The target is a putative transcriptional regulator protein from Eubacteriales, possibly a single domain of it.

Target sequence: MEQLEERLSEKWKILNKRYEEYARAAGLTTMSLTVLEIIYENQDKCTQKLICEQSHFTKQSVNMIIKSFWEQGYVELVEVKTDRRNKQVKLSKSGRQYADKIIGCLWQADSDVIEKLTVQQREALIVYADLYEECILNATASVTDILHKKTTGGGGVDK

Starting binder sequence: MTKKEKAEDKARRIATGFLLIGDRMLKVAKKDGASQDQLNVMRFNFERIGKRMAKQLAKVYLAE

Here is the predicted structure of the unmutated complex.
């Protein structure tokens, strides 16, 4: 159990370093790569508020990144009638070409991983998810029983 | 359920297993001193991988 979690933790630390390297290779930070991907995925409905909601970055950080993309000509800012502070963020023509390459290559890596998985490897993830659901349901029943014992004073109900 | 709905459900359950692993790794990173910005980037990446995994696997299962 602990050996498996330690191995997974090591693998995820390496993967996060790979994302940092990818962002740097694209001339971005991991935060600006994240913002670019949100804009790319939400091209019809992307606002500053949506970016903050999906990234969980501060409004200040998001605004600085959007300003940088705007200065590079990658995004256009359009006021939203109901909230002028929550501007729509649109990719420009050059911004779309830029994002197609950067986000496209990143998404292709995701597809490549799926193509390399065997049927057995894919099914193992289902087993893992199903066991988590089952064990959380069991834990819920257990904690409910524990709290009922404390709430009722634990008296004659144990029987 | 339709064949499409079954394929999407299976793909989503696989992605859920991945996301559950991701949640545990975020807890480890927090204990290791990752900043809130680093945790938020990691969370976004886990969620993106899971979403794309679900989309791609649904296509694979539907074609089967």
């Amino acid at each position: 159990m602990e050996q498996l979690e330690e191995r997974l933790s090591e693998k995820w630390k390496i993967l996060n370093k790979r994302y940092e390297e990818y962002a740097r290779a694209a001339g971005l930070t991991t935060m600006s790569l994240t913002v670019l991907e949100i804009i790319y995925e939400n091209q019809d409905k992307c606002t500053q508020k949506l970016i903050c909601e999906q990234s969980h970055f501060t409004k200040q950080s998001v605004n600085m990144i959007i300003k940088s993309f705007w200065e590079q000509g990658y995004v256009e800012l359009v006021e939203v009638k109901t909230d002028r502070r929550n501007k729509q963020v649109k990719l420009s023509k050059s911004g779309r070409q830029y994002a197609d390459k950067i986000i496209g290559c990143l998404w292709q890596a995701d597809s490549d991983v799926i193509e390399k998985l065997t049927v057995q490897q894919r099914e193992a993830l289902i087993v893992y998810a199903d066991l988590y659901e089952e064990c959380i349901l069991n834990a819920t029943a257990s904690v409910t029983d524990i709290l009922h014992k404390k709430t009722t004073g634990g008296g004659g109900v144990d029987k | 359920m339709t064949k499409k709905e079954k394929a999407e459900d299976k793909a989503r359950r696989i992605a859920t297993g991945f996301l559950l692993i991701g949640d545990r790794m975020l807890k480890v990173a927090k204990k290791d001193g990752a900043s809130q910005d680093q945790l938020n980037v990691m969370r976004f990446n886990f969620e993106r991988i899971g979403k794309r995994m679900a989309k791609q696997l649904a296509k694979v299962y539907l074609a089967e």

Nothing here is measured in a lab: every structure is predicted, and every outcome reflects how a computer model rates the interface.

The first mutant, M53E, scores far above the starting design. With methionine at this spot in the binder's second helix, the model cannot place the binder with any confidence. With glutamate it can, and E53 rests against the target's I114. That contact hardly explains so large an effect, though trading a greasy side chain for a charged one may help single out one way of docking. M53E is carried forward.

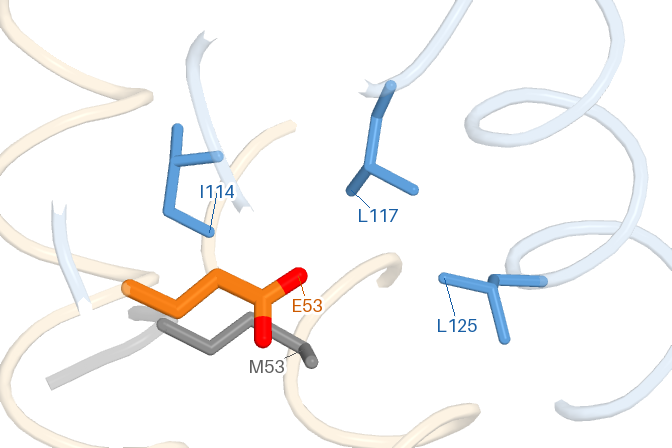
M53E near the target's I114, L117 and L125, with the old side chain in gray, the new one in orange and target residues in blue. Throughout, dashed lines are the polar contacts of just the one model drawn; a bond that most other predictions lack is treated as absent in the text.

Next comes D37N, which scores about level with the best design so far. Aspartate and asparagine, in the second helix, both lie against the target's M31. They are nearly the same shape, so the charge seems to matter little to this contact. D37 stays.

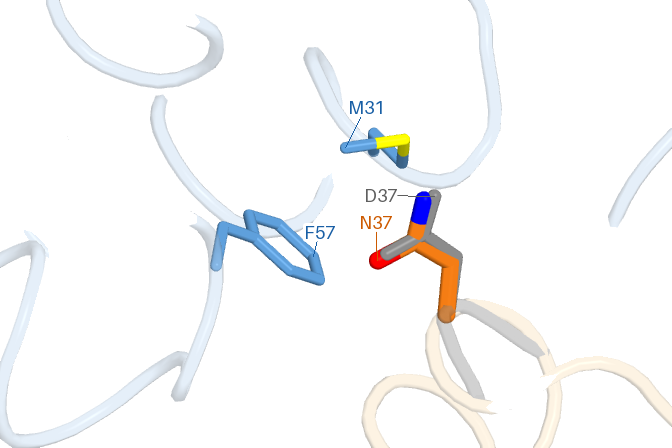
D37N with the target's M31 and F57.

I14V scores above the best design so far. In the first helix, valine touches the same target residues as isoleucine: R122, L125 and I126. Elsewhere, the binder's R52 gains contact with the target's D110. Perhaps being one carbon smaller lets the helices settle more comfortably while the patch stays covered. V14 joins E53.

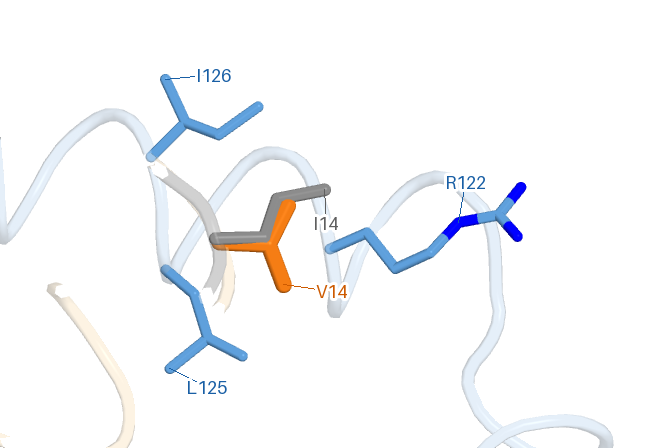
I14V with the target's R122, L125 and I126.

With I49R, the mutant scores much the same as the best design so far. Isoleucine, in the second helix, only grazes the target's Y19 and D110, whereas arginine forms a salt bridge with D110. However, the binder's R52 loses its contact with that aspartate, and its K10 loses a salt bridge to the target's E123. Gains and losses may simply cancel, and I49 is retained.

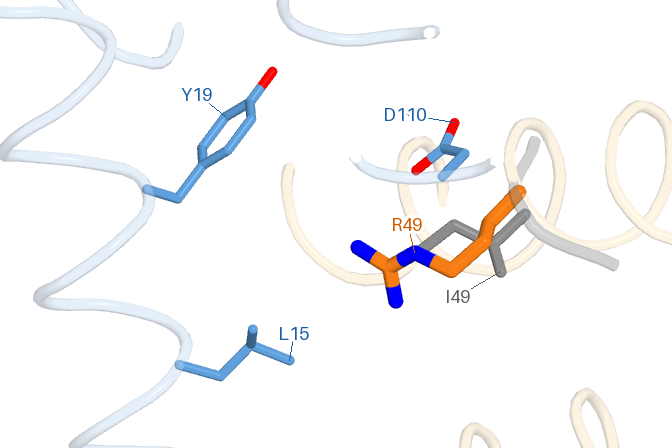
I49R with the target's L15, Y19 and D110.

A29I scores far below the best design so far. Alanine, late in the first helix, sits against the target's W12, and with isoleucine there the model no longer finds a reliable arrangement of the complex. A likely reading is that the tryptophan ring leaves too little room for a branched side chain. We keep the alanine.

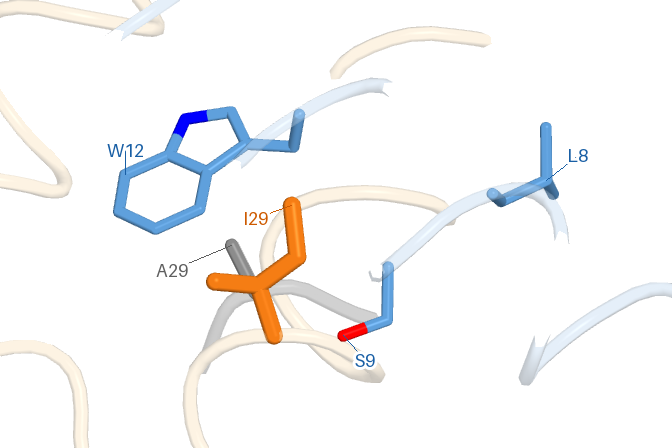
A29I with the target's L8, S9 and W12.

Now N45R, which scores above the best design so far. Asparagine, in the second helix, touches only the target's Y19. Arginine keeps that contact, reaches the target's L106, and forms salt bridges with its E37 and D110. The binder's R48 shifts from the target's E37 toward E41. Arginine seems well suited here, with a long stem for the hydrophobic neighbours and a positive tip for the two acids. The design now carries M53E + I14V + N45R.

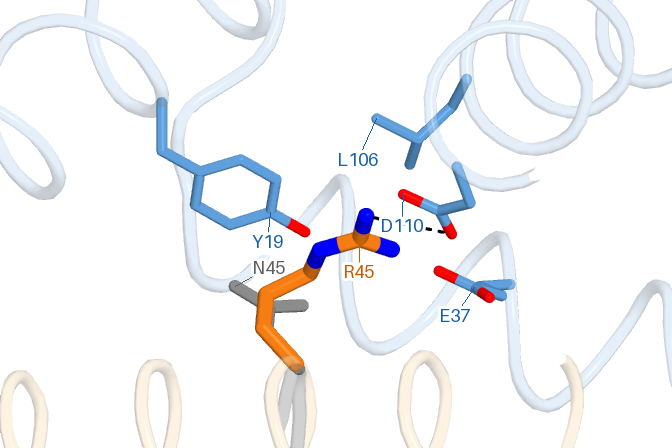
N45R with the target's Y19, E37, L106 and D110.

The mutant A29L scores far below the best design so far. Leucine still touches the target's W12, as alanine does, but the neighbours rearrange. Despite some new contacts, the binder's M25 leaves the target's K11 and L15, and the binder's V28 leaves its L8. Together with the isoleucine result, this suggests that extra bulk at position 29 keeps the first helix from lying close. A29 remains.

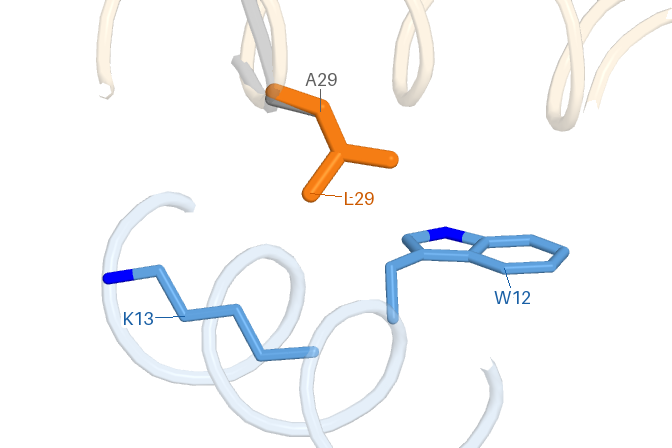
A29L with the target's W12 and K13.

For F44I, the result is a score below the best design so far. Phenylalanine, in the second helix, spans the target's T34, E37 and I38. Isoleucine holds T34 and picks up the target's S55 but gives up the other two, and the binder's R52 loses its salt bridge to E37. The shorter side chain probably cannot cover what the ring covers, so it is set aside.

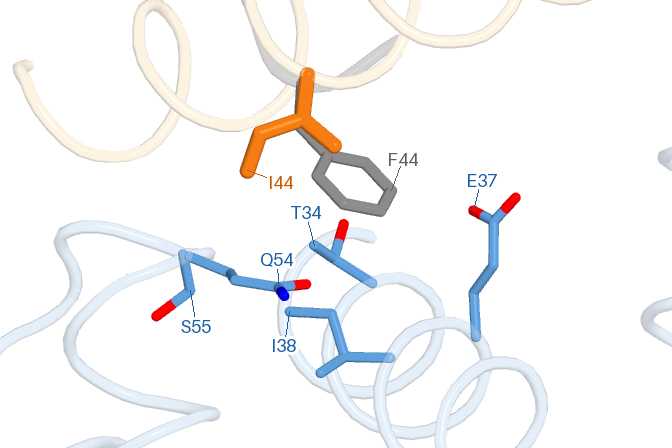
F44I with the target's T34, E37, I38, Q54 and S55.

A34W scores below the best design so far. Alanine, in the loop between the binder's helices, touches the target's W12, and tryptophan extends that contact to the target's K13 and N16. Meanwhile the binder's D32 loses its hydrogen bond to W12 and its packing against W12 and K13. The large ring appears to win its contacts by displacing a useful neighbour. The change is not kept.

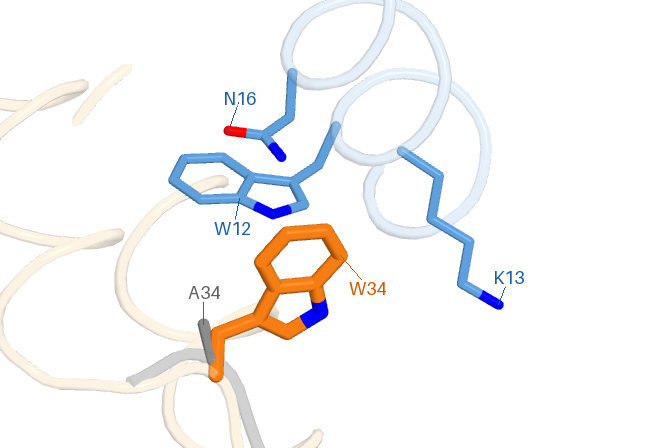
A34W with the target's W12, K13 and N16.

F44L gives a mutant that scores below the best design so far. Of phenylalanine's three partners on the target, leucine retains only I38. Farther away, the binder's D32 lets go of the target's W12. Hydrophobic character alone does not seem to be enough at position 44, and phenylalanine stays.

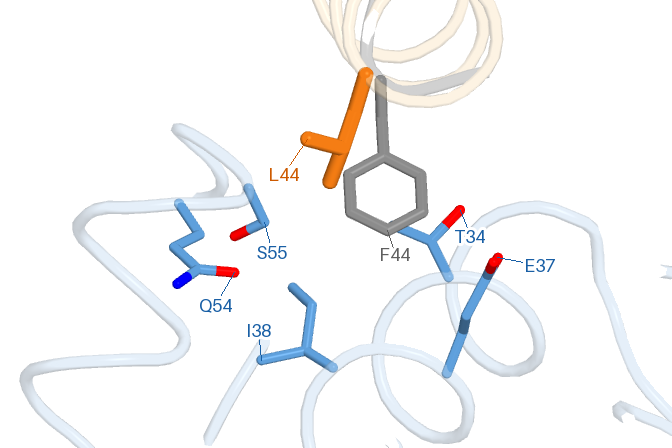
F44L with the target's T34, E37, I38, Q54 and S55.

Then there is L57V, scoring below the best design so far. Leucine, late in the second helix, touches both I114 and R122 of the target, while valine reaches only I114. The binder's Q56 also loses its hydrogen bonds to the target's S111. A new salt bridge from the binder's E64 to R122 apparently does not make up for this, and we continue with L57.

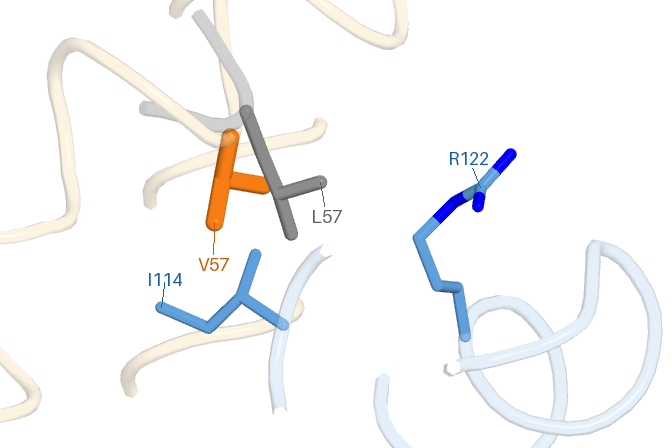
L57V with the target's I114 and R122.

R48S scores on a par with the best design so far. Arginine, in the second helix, makes a salt bridge with the target's E41 and a hydrogen bond with its Q54. Serine makes neither, but hydrogen bonds to the target's E37, while the binder's K51 takes over the pairing with E41. That stand-in may be why the arginine is dispensable. With nothing gained, R48 stays.

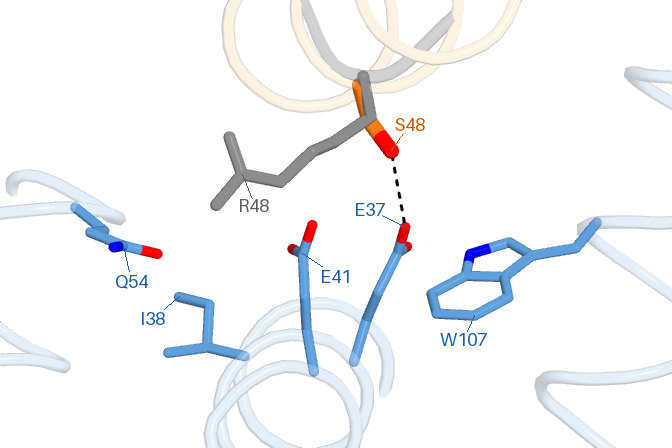
R48S with the target's E37, I38, E41, Q54 and W107.

With V41E, the design scores below the best design so far. Valine, in the second helix, nestles among the target's Y19, T30, M31 and F57. Glutamate adds hydrogen bonds to T30 and the backbone of M31 but loses Y19, and the binder's R45 parts from the target's L106 and D110. Putting a charge in this largely hydrophobic site probably costs more than the hydrogen bonds return. Valine is retained.

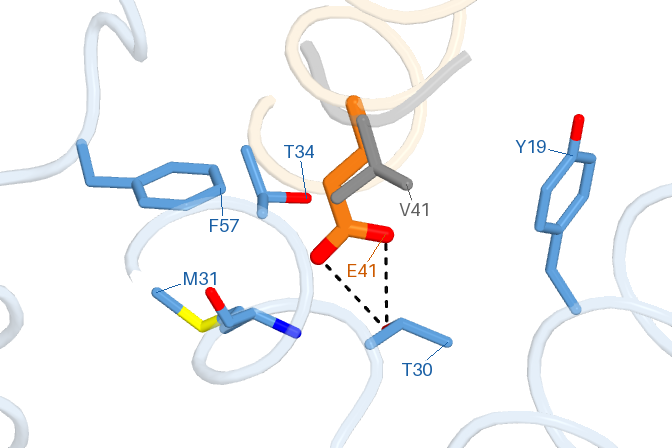
V41E with the target's Y19, T30, M31, T34 and F57.

The change F44M scores below the best design so far. Methionine keeps phenylalanine's contacts with the target's T34 and I38 and adds S55, but misses the target's E37. The binder's R52 also loses its salt bridge to that glutamate. Isoleucine, leucine and methionine all fail to reach E37, which suggests that the broad, flat ring is what fits here. F44 remains.

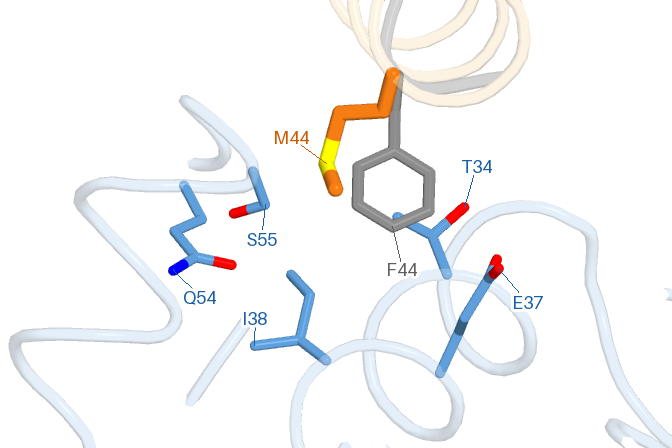
F44M with the target's T34, E37, I38, Q54 and S55.

R13P scores far below the best design so far. Arginine, in the first helix, lies on the target's I126 and forms a salt bridge with its D130. Proline keeps only the I126 contact, and the binder's nearby K10 and V14 each lose a partner. Because proline lacks a backbone NH and tends to bend helices, the drop may reflect distortion as well as the missing charge. The arginine stays.

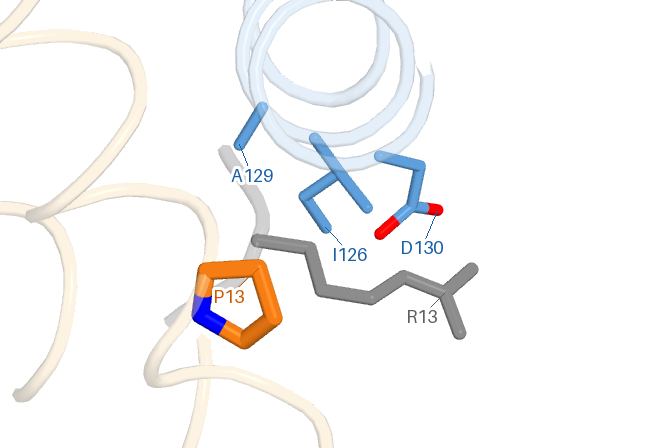
R13P with the target's I126, A129 and D130.

L57A scores below the best design so far. Like valine, alanine touches the target's I114 but falls short of R122, and the binder's Q56 again loses its hydrogen bonds to the target's S111. The binder's Y61 and E64 make new polar contacts with R122, yet both shorter side chains do worse, so leucine's reach seems to matter. L57 is kept.

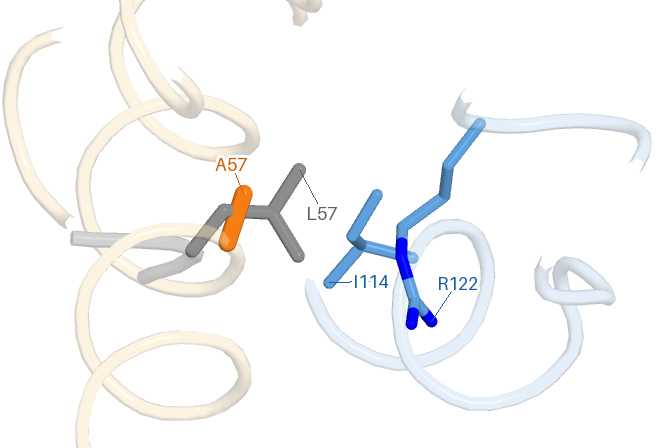
L57A with the target's I114 and R122.

The best design overall is therefore M53E + I14V + N45R, which scores far above the start and has a confidently predicted interface.

Final binder sequence: MTKKEKAEDKARRVATGFLLIGDRMLKVAKKDGASQDQLNVMRFRFERIGKREAKQLAKVYLAE

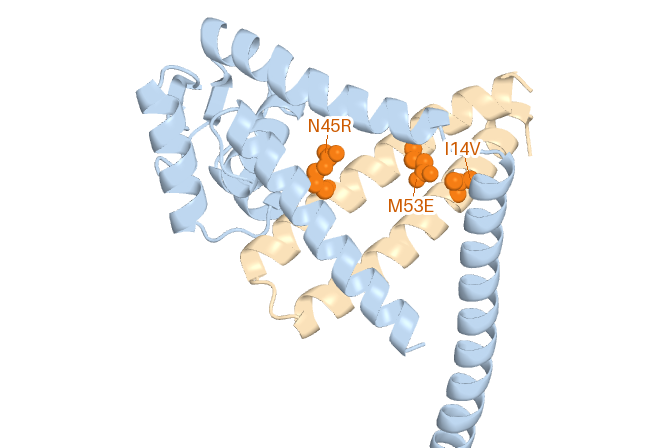
The whole final complex, with the target in pale blue, the binder in pale orange and the side chains that differ from the start as orange spheres.

So what does this target want from a binder? Along the first helix, the predictions favor valine over isoleucine at 14, against the target's R122, L125 and I126, with arginine at 13 paired to the target's D130. Around the target's W12, they favor small residues: alanine at binder positions 29 and 34, leaving room for the binder's D32 to form its hydrogen bond.

Along the second helix, they favor a compact hydrophobic residue at 41 and phenylalanine at 44, across the target's T34, E37 and I38. They also favor arginine at 45 to engage the target's E37 and D110, glutamate over methionine at 53, and leucine at 57 to span the target's I114 and R122. Binder positions 37, 48 and 49 tolerate the changes tried there.

The things to avoid, by these predictions, are bulk at 29 or 34, proline at 13, a negative charge at 41, an aliphatic substitute at 44 and a shorter side chain at 57. A new contact is no guarantee of a better design, so always check what the neighbouring residues give up in return.